User: How can a nanobody grip a helical surface where acidic side chains, which favor water, lie among hydrophobic ones that favor burial? The target is the helicase C-terminal domain of human eukaryotic initiation factor 4A-I.

Target sequence: GIRQFYINVEREEWKLDTLCDLYETLTITQAVIFINTRRKVDWLTEKMHARDFTVSAMHGDMDQKERDVIMREFRSGSSRVLITTDLLARGIDVQQVSLVINYDLPTNRENYIHRIGRGGRFGRKGVAINMVTEEDKRTLRDIETFYNTSIEEMPLNVADLI

Starting nanobody: QVQLQESGGGLVQAGGSLRLSCTTSGFTPSDRALSWFRQAPGEEREFVGEISYRIGLLRYADSVKGRFTISRDNAKNTFYLQMNSLKTEDTAVYYCARGIKPGRGGYREEYYDPWGQGTQVTVSS

The predicted pose of the binder on its target:
Amino acid sequence: GIRQFYINVEREEWKLDTLCDLYETLTITQAVIFINTRRKVDWLTEKMHARDFTVSAMHGDMDQKERDVIMREFRSGSSRVLITTDLLARGIDVQQVSLVINYDLPTNRENYIHRIGRGGRFGRKGVAINMVTEEDKRTLRDIETFYNTSIEEMPLNVADLI
Amino acid sequence: QVQLQESGGGLVQAGGSLRLSCTTSGFTPSDRALSWFRQAPGEEREFVGEISYRIGLLRYADSVKGRFTISRDNAKNTFYLQMNSLKTEDTAVYYCARGIKPGRGGYREEYYDPWGQGTQVTVSS
């Protein structure tokens, strides 16, 4: 099955540095990063580019040609990290992606399973990492209850699991 | 005021082992990382490895991967660099440093503040 973890970031302003510290992990294979709004996708993408990290983003202002290019590069493996919202993740087969990051927990708990995939992969282990603030703890437990699943604290050597 | 102090350097024969310590004070939950660097005479400081302070992620330079291990003891406010299978090219002054800002542009000195005073490691053949 899929291994599900959380990172207790505590405060929203610490998420960016934490995600950047994970970058080598994100690029072991491929990763999708979910954010709840288009504006925040743009913000995160800009901040990571300013620090010279290579990331791609899928957002609503793109025309279909731009989206097709980004999806082609991601599916081919040329692009290792894709930042997106739930709506714009259409066409991504999340069961093919070994790492999913919920930068934001989904506001609709039913979106959680669509983000991370429903089950294990033949020959592959999937990992989902949820970045949670103190305010997100109730939401995290609600997701556990709703799906009857366990979301554990991320281990120190998470890179070995991907 | 954040302070770092390295210890544990010395003379060791090639193939040997040595453990360095970095005793810390003044770190807060907002701090990003604790990193080890080294500098041989006449060369620039070289990244060795890093542990993310908040989440414990480990990173190592390719030249030391598999031989060096970073660990921490929160009760002692101390980080360790365990160096095994030492080579003469590992001879350098070793520094620990607090990471301020993660950046893909390399492990630049301006991304770290403060630095320890350094401890000498000499590997003889």
């Amino acid at each position: 099955g899929i291994r599900q973890f959380y990172i207790n970031v505590e405060r929203e302003e610490w998420k960016l540095d934490t995600l950047c510290d994970l970058y080598e992990t994100l690029t072991i294979t491929q990763a999708v990063i979910f954010i709840n709004t288009r504006r925040k996708v743009d913000w995160l993408t800009e901040k990571m580019h300013a620090r010279d990290f290579t990331v791609s983003a899928m957002h609503g202002d793109m025309d279909q040609k731009e989206r097709d290019v980004i999806m082609r590069e991601f599916r081919s493996g040329s692009s290792r990290v894709l930042i997106t919202t739930d709506l714009l993740a259409r066409g991504i087969d999340v069961q093919q992606v070994s790492l999913v990051i919920n930068y934001d927990l989904p506001t609709n708990r039913e979106n959680y399973i669509h983000r991370i995939g429903r089950g294990g992969r033949f020959g592959r282990k999937g990992v989902a990492i949820n970045m949670v603030t103190e305010e997100d703890k109730r939401t995290l437990r609600d997701i556990e209850t709703f799906y009857n699943t366990s979301i554990e604290e991320m281990p120190l050597n998470v890179a070995d699991l991907i | 005021q954040v302070q770092l102090q390295e210890s544990g350097g010395g003379l060791v024969q090639a193939g040997g082992s040595l453990r360095l310590s970095c005793t810390t004070s003044g770190f807060t939950p907002s701090d990003r990382a604790l990193s080890w660097f080294r500098q041989a005479p006449g060369e620039e400081r070289e990244f060795v490895g890093e542990i993310s302070y908040r989440i414990g992620l480990l990173r190592y330079a390719d030249s030391v991967k598999g031989r060096f291990t970073i660990s921490r003891d929160n009760a002692k406010n101390t980080f360790y660099l365990q160096m095994n299978s030492l080579k003469t090219e590992d001879t350098a002054v070793y520094y620990c440093a607090r990471g301020i800002k993660p950046g893909r542009g390399g492990y630049r000195e301006e991304y770290y503040d403060p630095w320890g005073q350094g401890t000498q490691v000499t590997v003889s053949s």

Model: It has to cover nonpolar surface while giving any buried carboxylates polar partners. All structures here are predictions, and the outcomes are computed at their interfaces rather than measured. Numbering is sequential along each chain, without an antibody scheme. Each trial alters the parent, the best design so far.

User: What happens with p.Arg54Leu in CDR2 and p.Pro102Gln in CDR3?

Model: Predicted affinity decreases. In the parent, binder Arg54 rests against target Trp14, and binder Pro102 against target Asp17 and Cys20. The variant has no reliable placement, so its contacts cannot explain the loss, and neither replacement is kept.

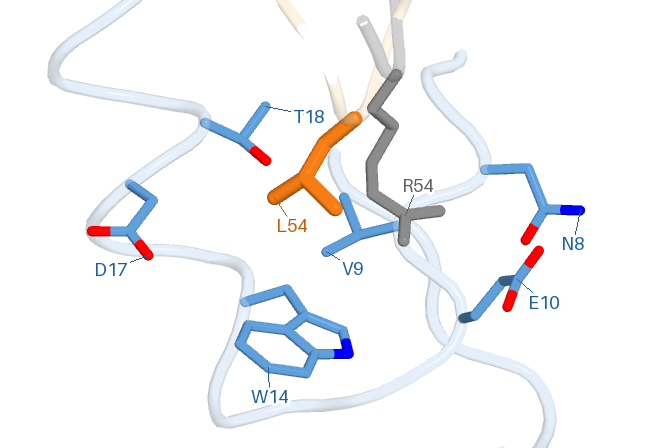
The p.Arg54Leu replacement is shown with target Trp14, Asp17 and Thr18, with the old side chain gray, the new one orange and target residues blue. Throughout, dashed lines are the polar contacts of just the one model drawn; the text counts only contacts that most of the models share.

User: And p.Pro102Tyr alone?

Model: This is predicted to be beneficial and becomes the parent. Tyr102 keeps proline's contact with target Cys20, leaves Asp17, and reaches Asp21, Glu24 and Phe53, hydrogen bonding to Asp21. A ring carrying a hydroxyl plausibly suits this mixed patch. Elsewhere, binder Leu57 gains target Asp21, while binder Ser30 loses target Trp14.

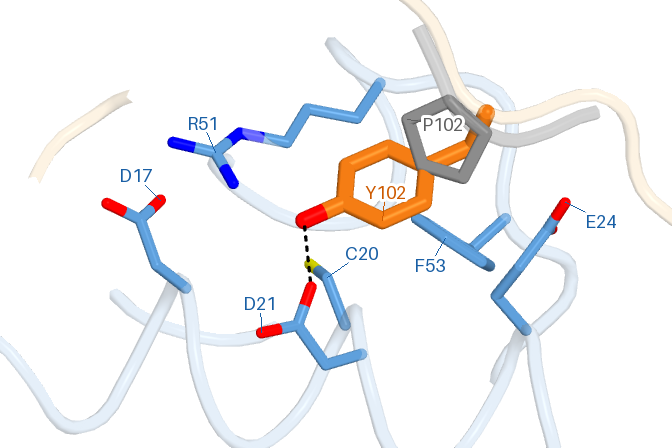
The p.Pro102Tyr overlay includes target Cys20, Asp21, Glu24 and Phe53.

User: What about p.Tyr102Pro with p.Arg104Glu, both in CDR3?

Model: The pair is expected to reduce affinity. Proline returns to target Asp17 and Cys20, giving up tyrosine's hydrogen bond. Binder Arg104 has a backbone hydrogen bond to target Glu24 and lies against Asp52, whereas glutamate only grazes the surface. Either loss could matter.

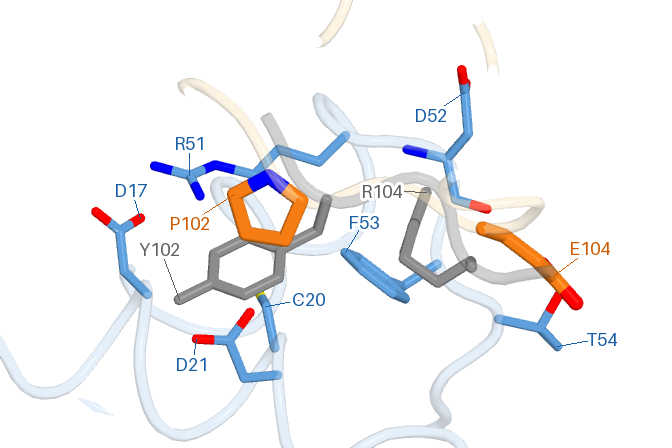
The overlay of p.Tyr102Pro and p.Arg104Glu includes target Asp17, Cys20, Asp52 and Phe53.

User: How does p.Arg32His in CDR1 fare with p.Arg104Val?

Model: The design is far less likely to bind, by the model. The parent's Arg32 only brushes target Asp21 and Glu24, while its Arg104 meets target Glu24 and Asp52. Removing positive charge near this acidic surface may hurt, but the variant's placement is too uncertain to tell.

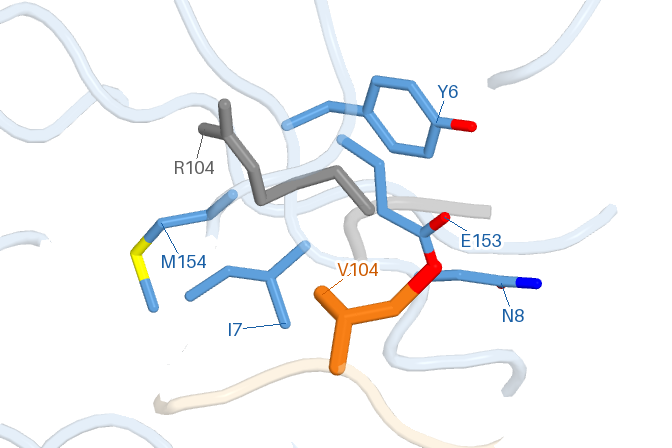
The p.Arg104Val overlay includes target Tyr6, Ile7 and Met154.

User: What of p.Ser52Lys in CDR2 with p.Tyr102Val?

Model: Predicted binding is reduced. Lys52 keeps serine's contact with target Asp21 and adds salt bridges to Asp21 and Glu24. Val102 retains target Cys20 and Glu24 but loses Asp21 and Phe53, and binder Leu57 leaves target Asp21 and Leu22. The salt bridges apparently fail to compensate, though neither replacement can be blamed alone.

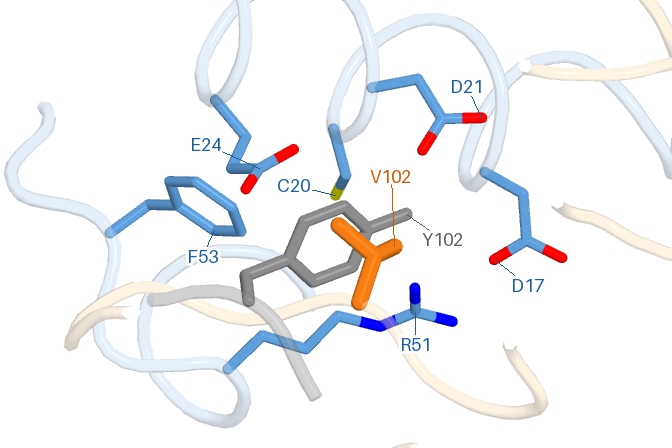
Target Cys20, Asp21, Glu24 and Phe53 appear with p.Tyr102Val.

User: What does p.Ser30Asp do in CDR1?

Model: It is predicted to be neutral, so the parent stays. Serine skims target Trp14 and Asp17, and aspartate puts a like charge near Asp17. A new salt bridge from binder Arg32 to target Glu24 may offset that repulsion.

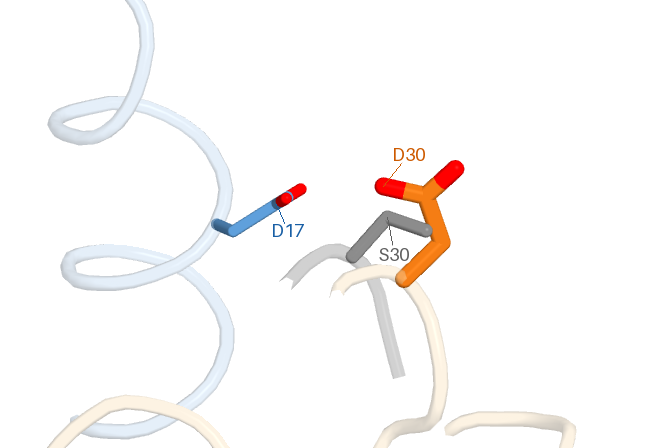
Target Asp17 appears with p.Ser30Asp.

User: And p.Arg104Ala by itself?

Model: Predicted binding is essentially unchanged, and arginine stays. Alanine only lightly touches target Glu24 and Asp52, which arginine engages, while binder Ile55 gains target Asp21 and Leu22. The long cationic side chain therefore seems dispensable here.

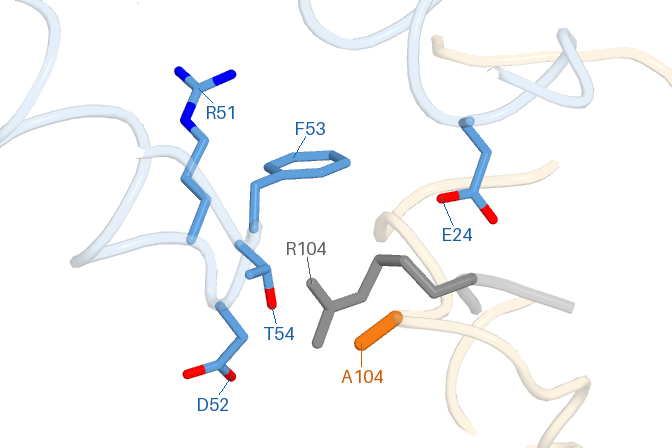
Target Glu24, Asp52 and Phe53 appear with p.Arg104Ala.

User: What follows from p.Ile55Lys and p.Gly56Met in CDR2?

Model: Predicted affinity decreases sharply. In the parent, Ile55 sits against target Ile7 and Thr18, and binder Gly56 just reaches target Leu156. No dependable arrangement emerges for the variant. Burying a charge or crowding the loop could be responsible, but this trial cannot separate them.

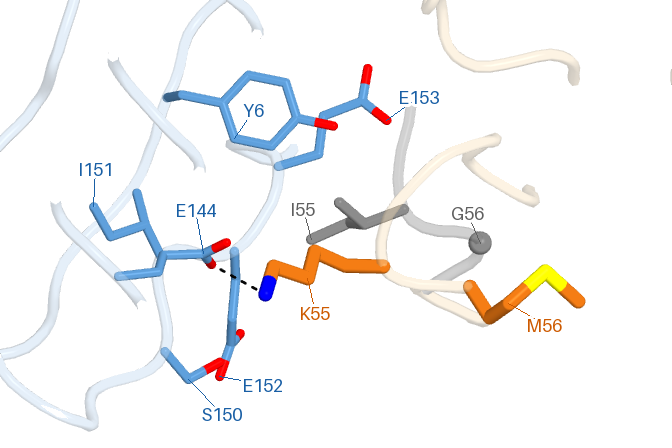
The overlay of p.Ile55Lys and p.Gly56Met includes target Tyr6, Ile151, Glu152 and Glu153.

User: How about p.Gly103Tyr in CDR3?

Model: That replacement is predicted to be deleterious. Glycine's backbone hydrogen bonds to target Glu24, while the tyrosine variant cannot be placed with confidence. The loop may need glycine's small size or flexibility.

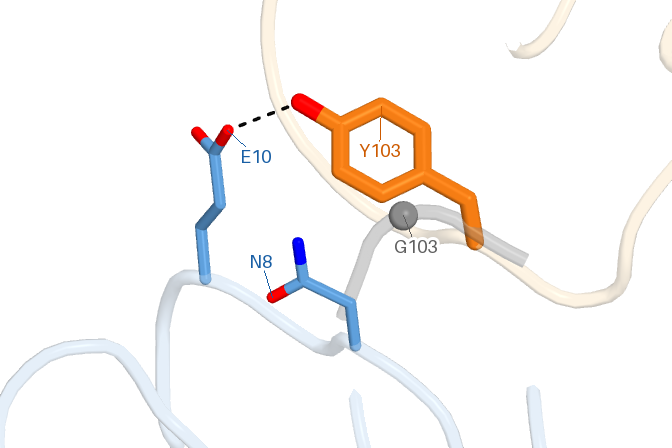
The p.Gly103Tyr overlay includes target Asn8 and Glu10.

User: What about p.Arg54Phe with p.Arg59Met, both in CDR2?

Model: Predicted affinity increases greatly, making this the parent. Phe54 lies against target Trp14 and Asp17 as arginine does, but trades salt bridges with Asp17 and Asp21 for a backbone hydrogen bond to Asp21. Binder position 59 moves from target Thr25 to Val158, a nonpolar partner suited to methionine.

The nanobody also shifts, so that its Ser52 side chain and Ile55 backbone hydrogen bond to target Asp21. Hydrophobic packing around a well-satisfied carboxylate may explain the gain, which belongs to the pair together.

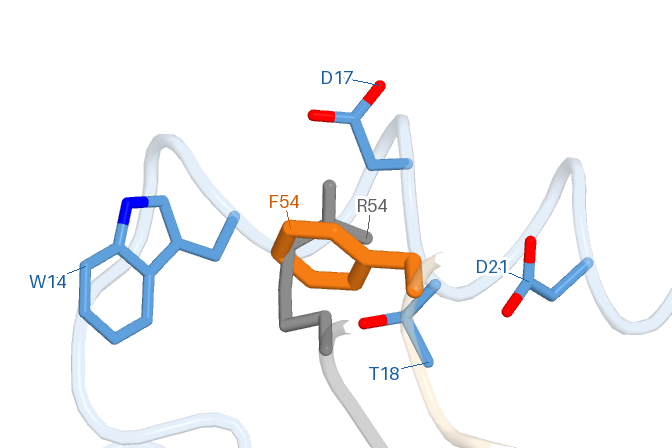
Target Trp14, Asp17, Thr18 and Asp21 appear with p.Arg54Phe.

User: What does p.Tyr102Val do in this parent?

Model: It is expected to enhance affinity slightly and is carried forward. In the shifted arrangement, tyrosine touches target Glu24 and Phe53 but already lacks its bond to Asp21, so it may matter less. Valine merely grazes Phe53, and the contacts do not explain the gain.

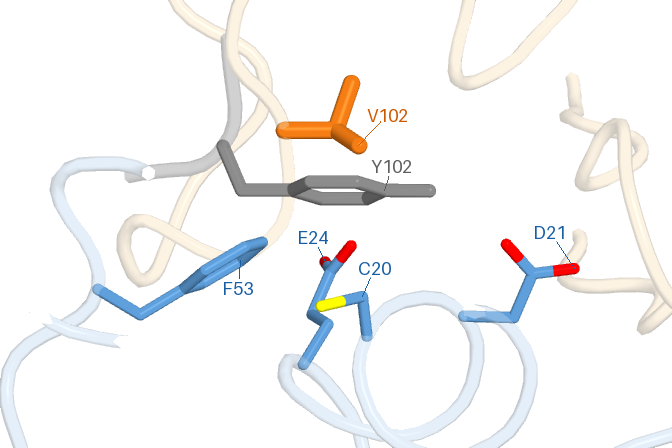
Target Cys20, Asp21, Glu24 and Phe53 appear with p.Tyr102Val.

User: And p.Leu57Trp in CDR2?

Model: Predicted binding is greatly reduced. Leucine nestles among target Leu22, Leu156 and Val158, whereas the tryptophan variant finds no convincing position. The indole is probably too bulky for this hydrophobic patch.

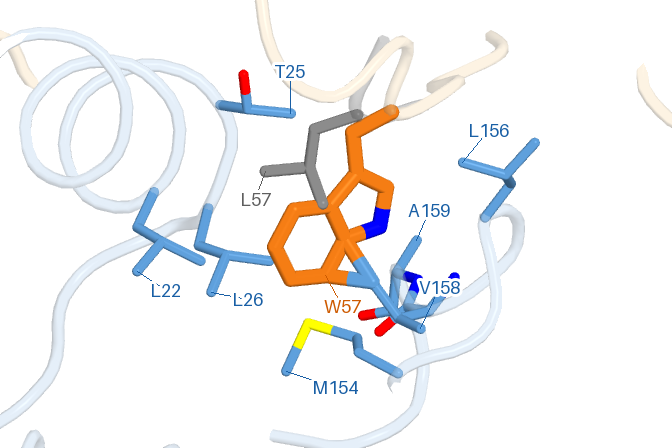
Target Leu22, Leu156 and Val158 appear with p.Leu57Trp.

User: How does p.Arg104His fare?

Model: Predicted affinity stays about the same, and the parent is retained. Arginine now only skims target Asp52, and histidine likewise skims Tyr23 and Glu24. Binder Tyr53 gains hydrogen bonds to target Asp17 and Asp21 without evident net benefit.

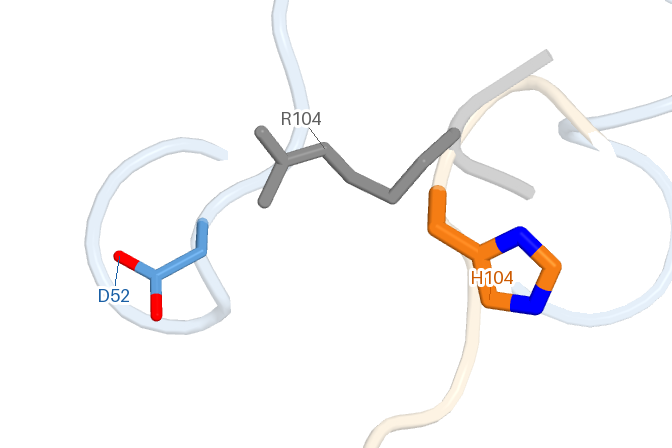
Target Asp52 appears with p.Arg104His.

User: What happens with p.Leu57Tyr?

Model: It is predicted to be strongly deleterious. Leucine's fit against target Leu22, Leu156 and Val158 gives way to an uncertain placement. Together with tryptophan, this suggests that the patch prefers a branched aliphatic side chain to a large, flat ring.

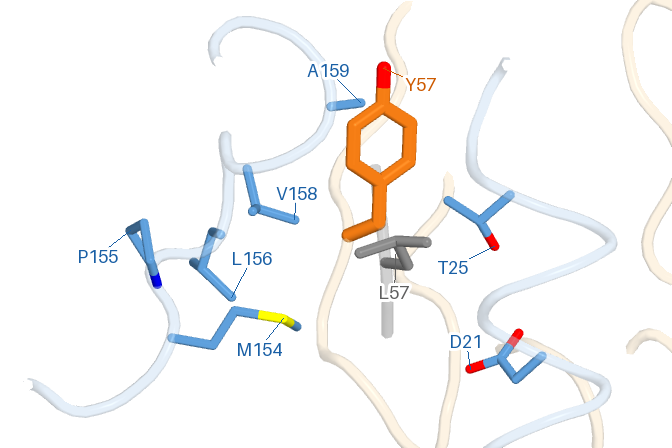
Target Met154, Leu156 and Val158 appear with p.Leu57Tyr.

User: What of p.Phe54Pro with p.Gly105Asp in CDR3?

Model: By the model, this design is much less likely to bind. Proline keeps target Trp14 but loses Asp17 and the backbone bond to Asp21, which it has no amide hydrogen to donate. The binder shifts, and its Ser52 and Ile55 lose their bonds to that aspartate too. Neither residue at binder position 105 makes steady contact, though an indirect effect remains possible.

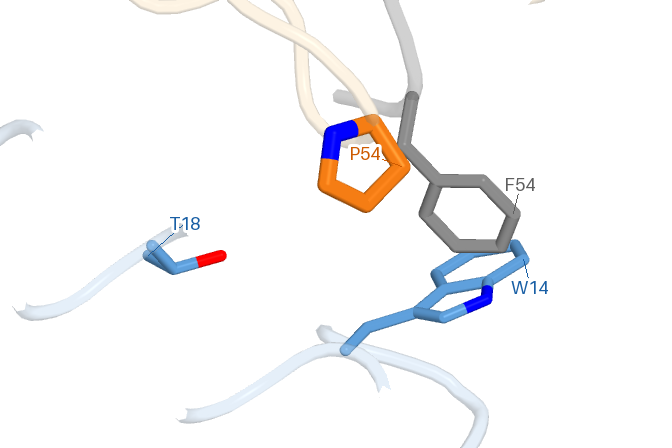
The p.Phe54Pro overlay includes target Trp14 and Thr18.

User: And p.Ser52Arg?

Model: This is expected to reduce affinity greatly. Serine sits against target Asp21 and hydrogen bonds to it, while arginine yields no trustworthy complex. Despite the complementary charge, there is probably too little room for a long side chain in this arrangement.

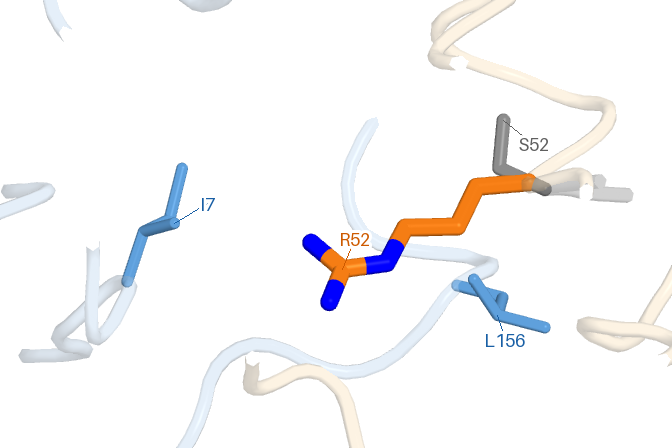
The p.Ser52Arg overlay includes target Ile7 and Leu156.

User: What does p.Phe54Asn do?

Model: Predicted affinity decreases steeply. Asparagine still touches target Trp14 but loses Asp17. The nanobody shifts, its positions 52, 54 and 55 lose their hydrogen bonds to target Asp21, and binder Glu50 approaches that like charge. Since asparagine has a backbone amide hydrogen, the result suggests that the phenyl ring itself helps hold the loop in place.

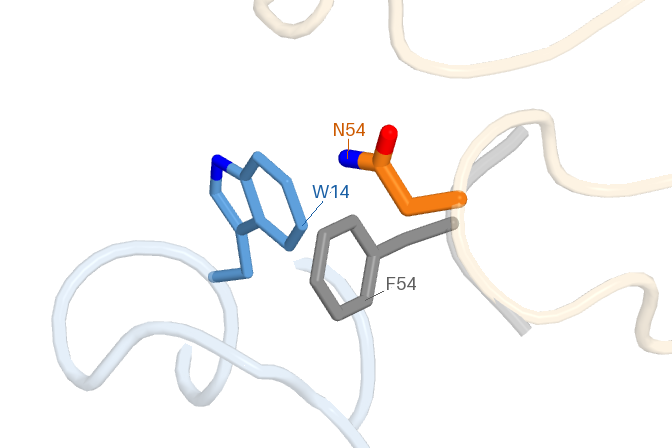
The p.Phe54Asn overlay includes target Trp14.

User: Which design is best overall?

Model: The one carrying p.Arg54Phe, p.Arg59Met and p.Pro102Val relative to the start. Its predicted binding is greatly improved, with moderate confidence in the modelled interface.

Final sequence: QVQLQESGGGLVQAGGSLRLSCTTSGFTPSDRALSWFRQAPGEEREFVGEISYFIGLLMYADSVKGRFTISRDNAKNTFYLQMNSLKTEDTAVYYCARGIKVGRGGYREEYYDPWGQGTQVTVSS

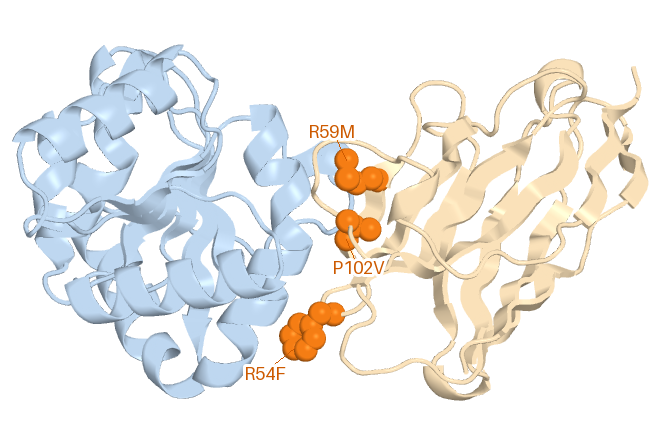
The whole final complex shows the target in pale blue and the binder in pale orange, with side chains that differ from the start as orange spheres.

User: What does this target want from a binder?

Model: The predictions favor an interface carried by CDR2, with target Asp21 held by a small Ser52 and the backbone of binder positions 54 and 55. Nonpolar side chains surround these bonds: binder Phe54 on target Trp14, binder Ile55 on target Thr18 and Leu22, binder Leu57 among target Leu22, Leu156 and Val158, and binder Met59 on target Val158.

In support, binder Leu58 pairs backbone to backbone with target Leu156 and Val158, binder Arg32 forms salt bridges with target Asp17 and Asp21, and binder Tyr107 hydrogen bonds to target Glu24. Binder position 104 tolerates alanine or histidine, and valine suffices at 102 in the final arrangement.

The predictions disfavor large aromatics at binder position 57, arginine at 52, asparagine at 54 and tyrosine at 103. Proline at 54 and lysine at 52 or 55 are also suspect, though seen only in pairs. Acidic as this site is, they favor close fit and well-placed hydrogen bonds over added positive charge.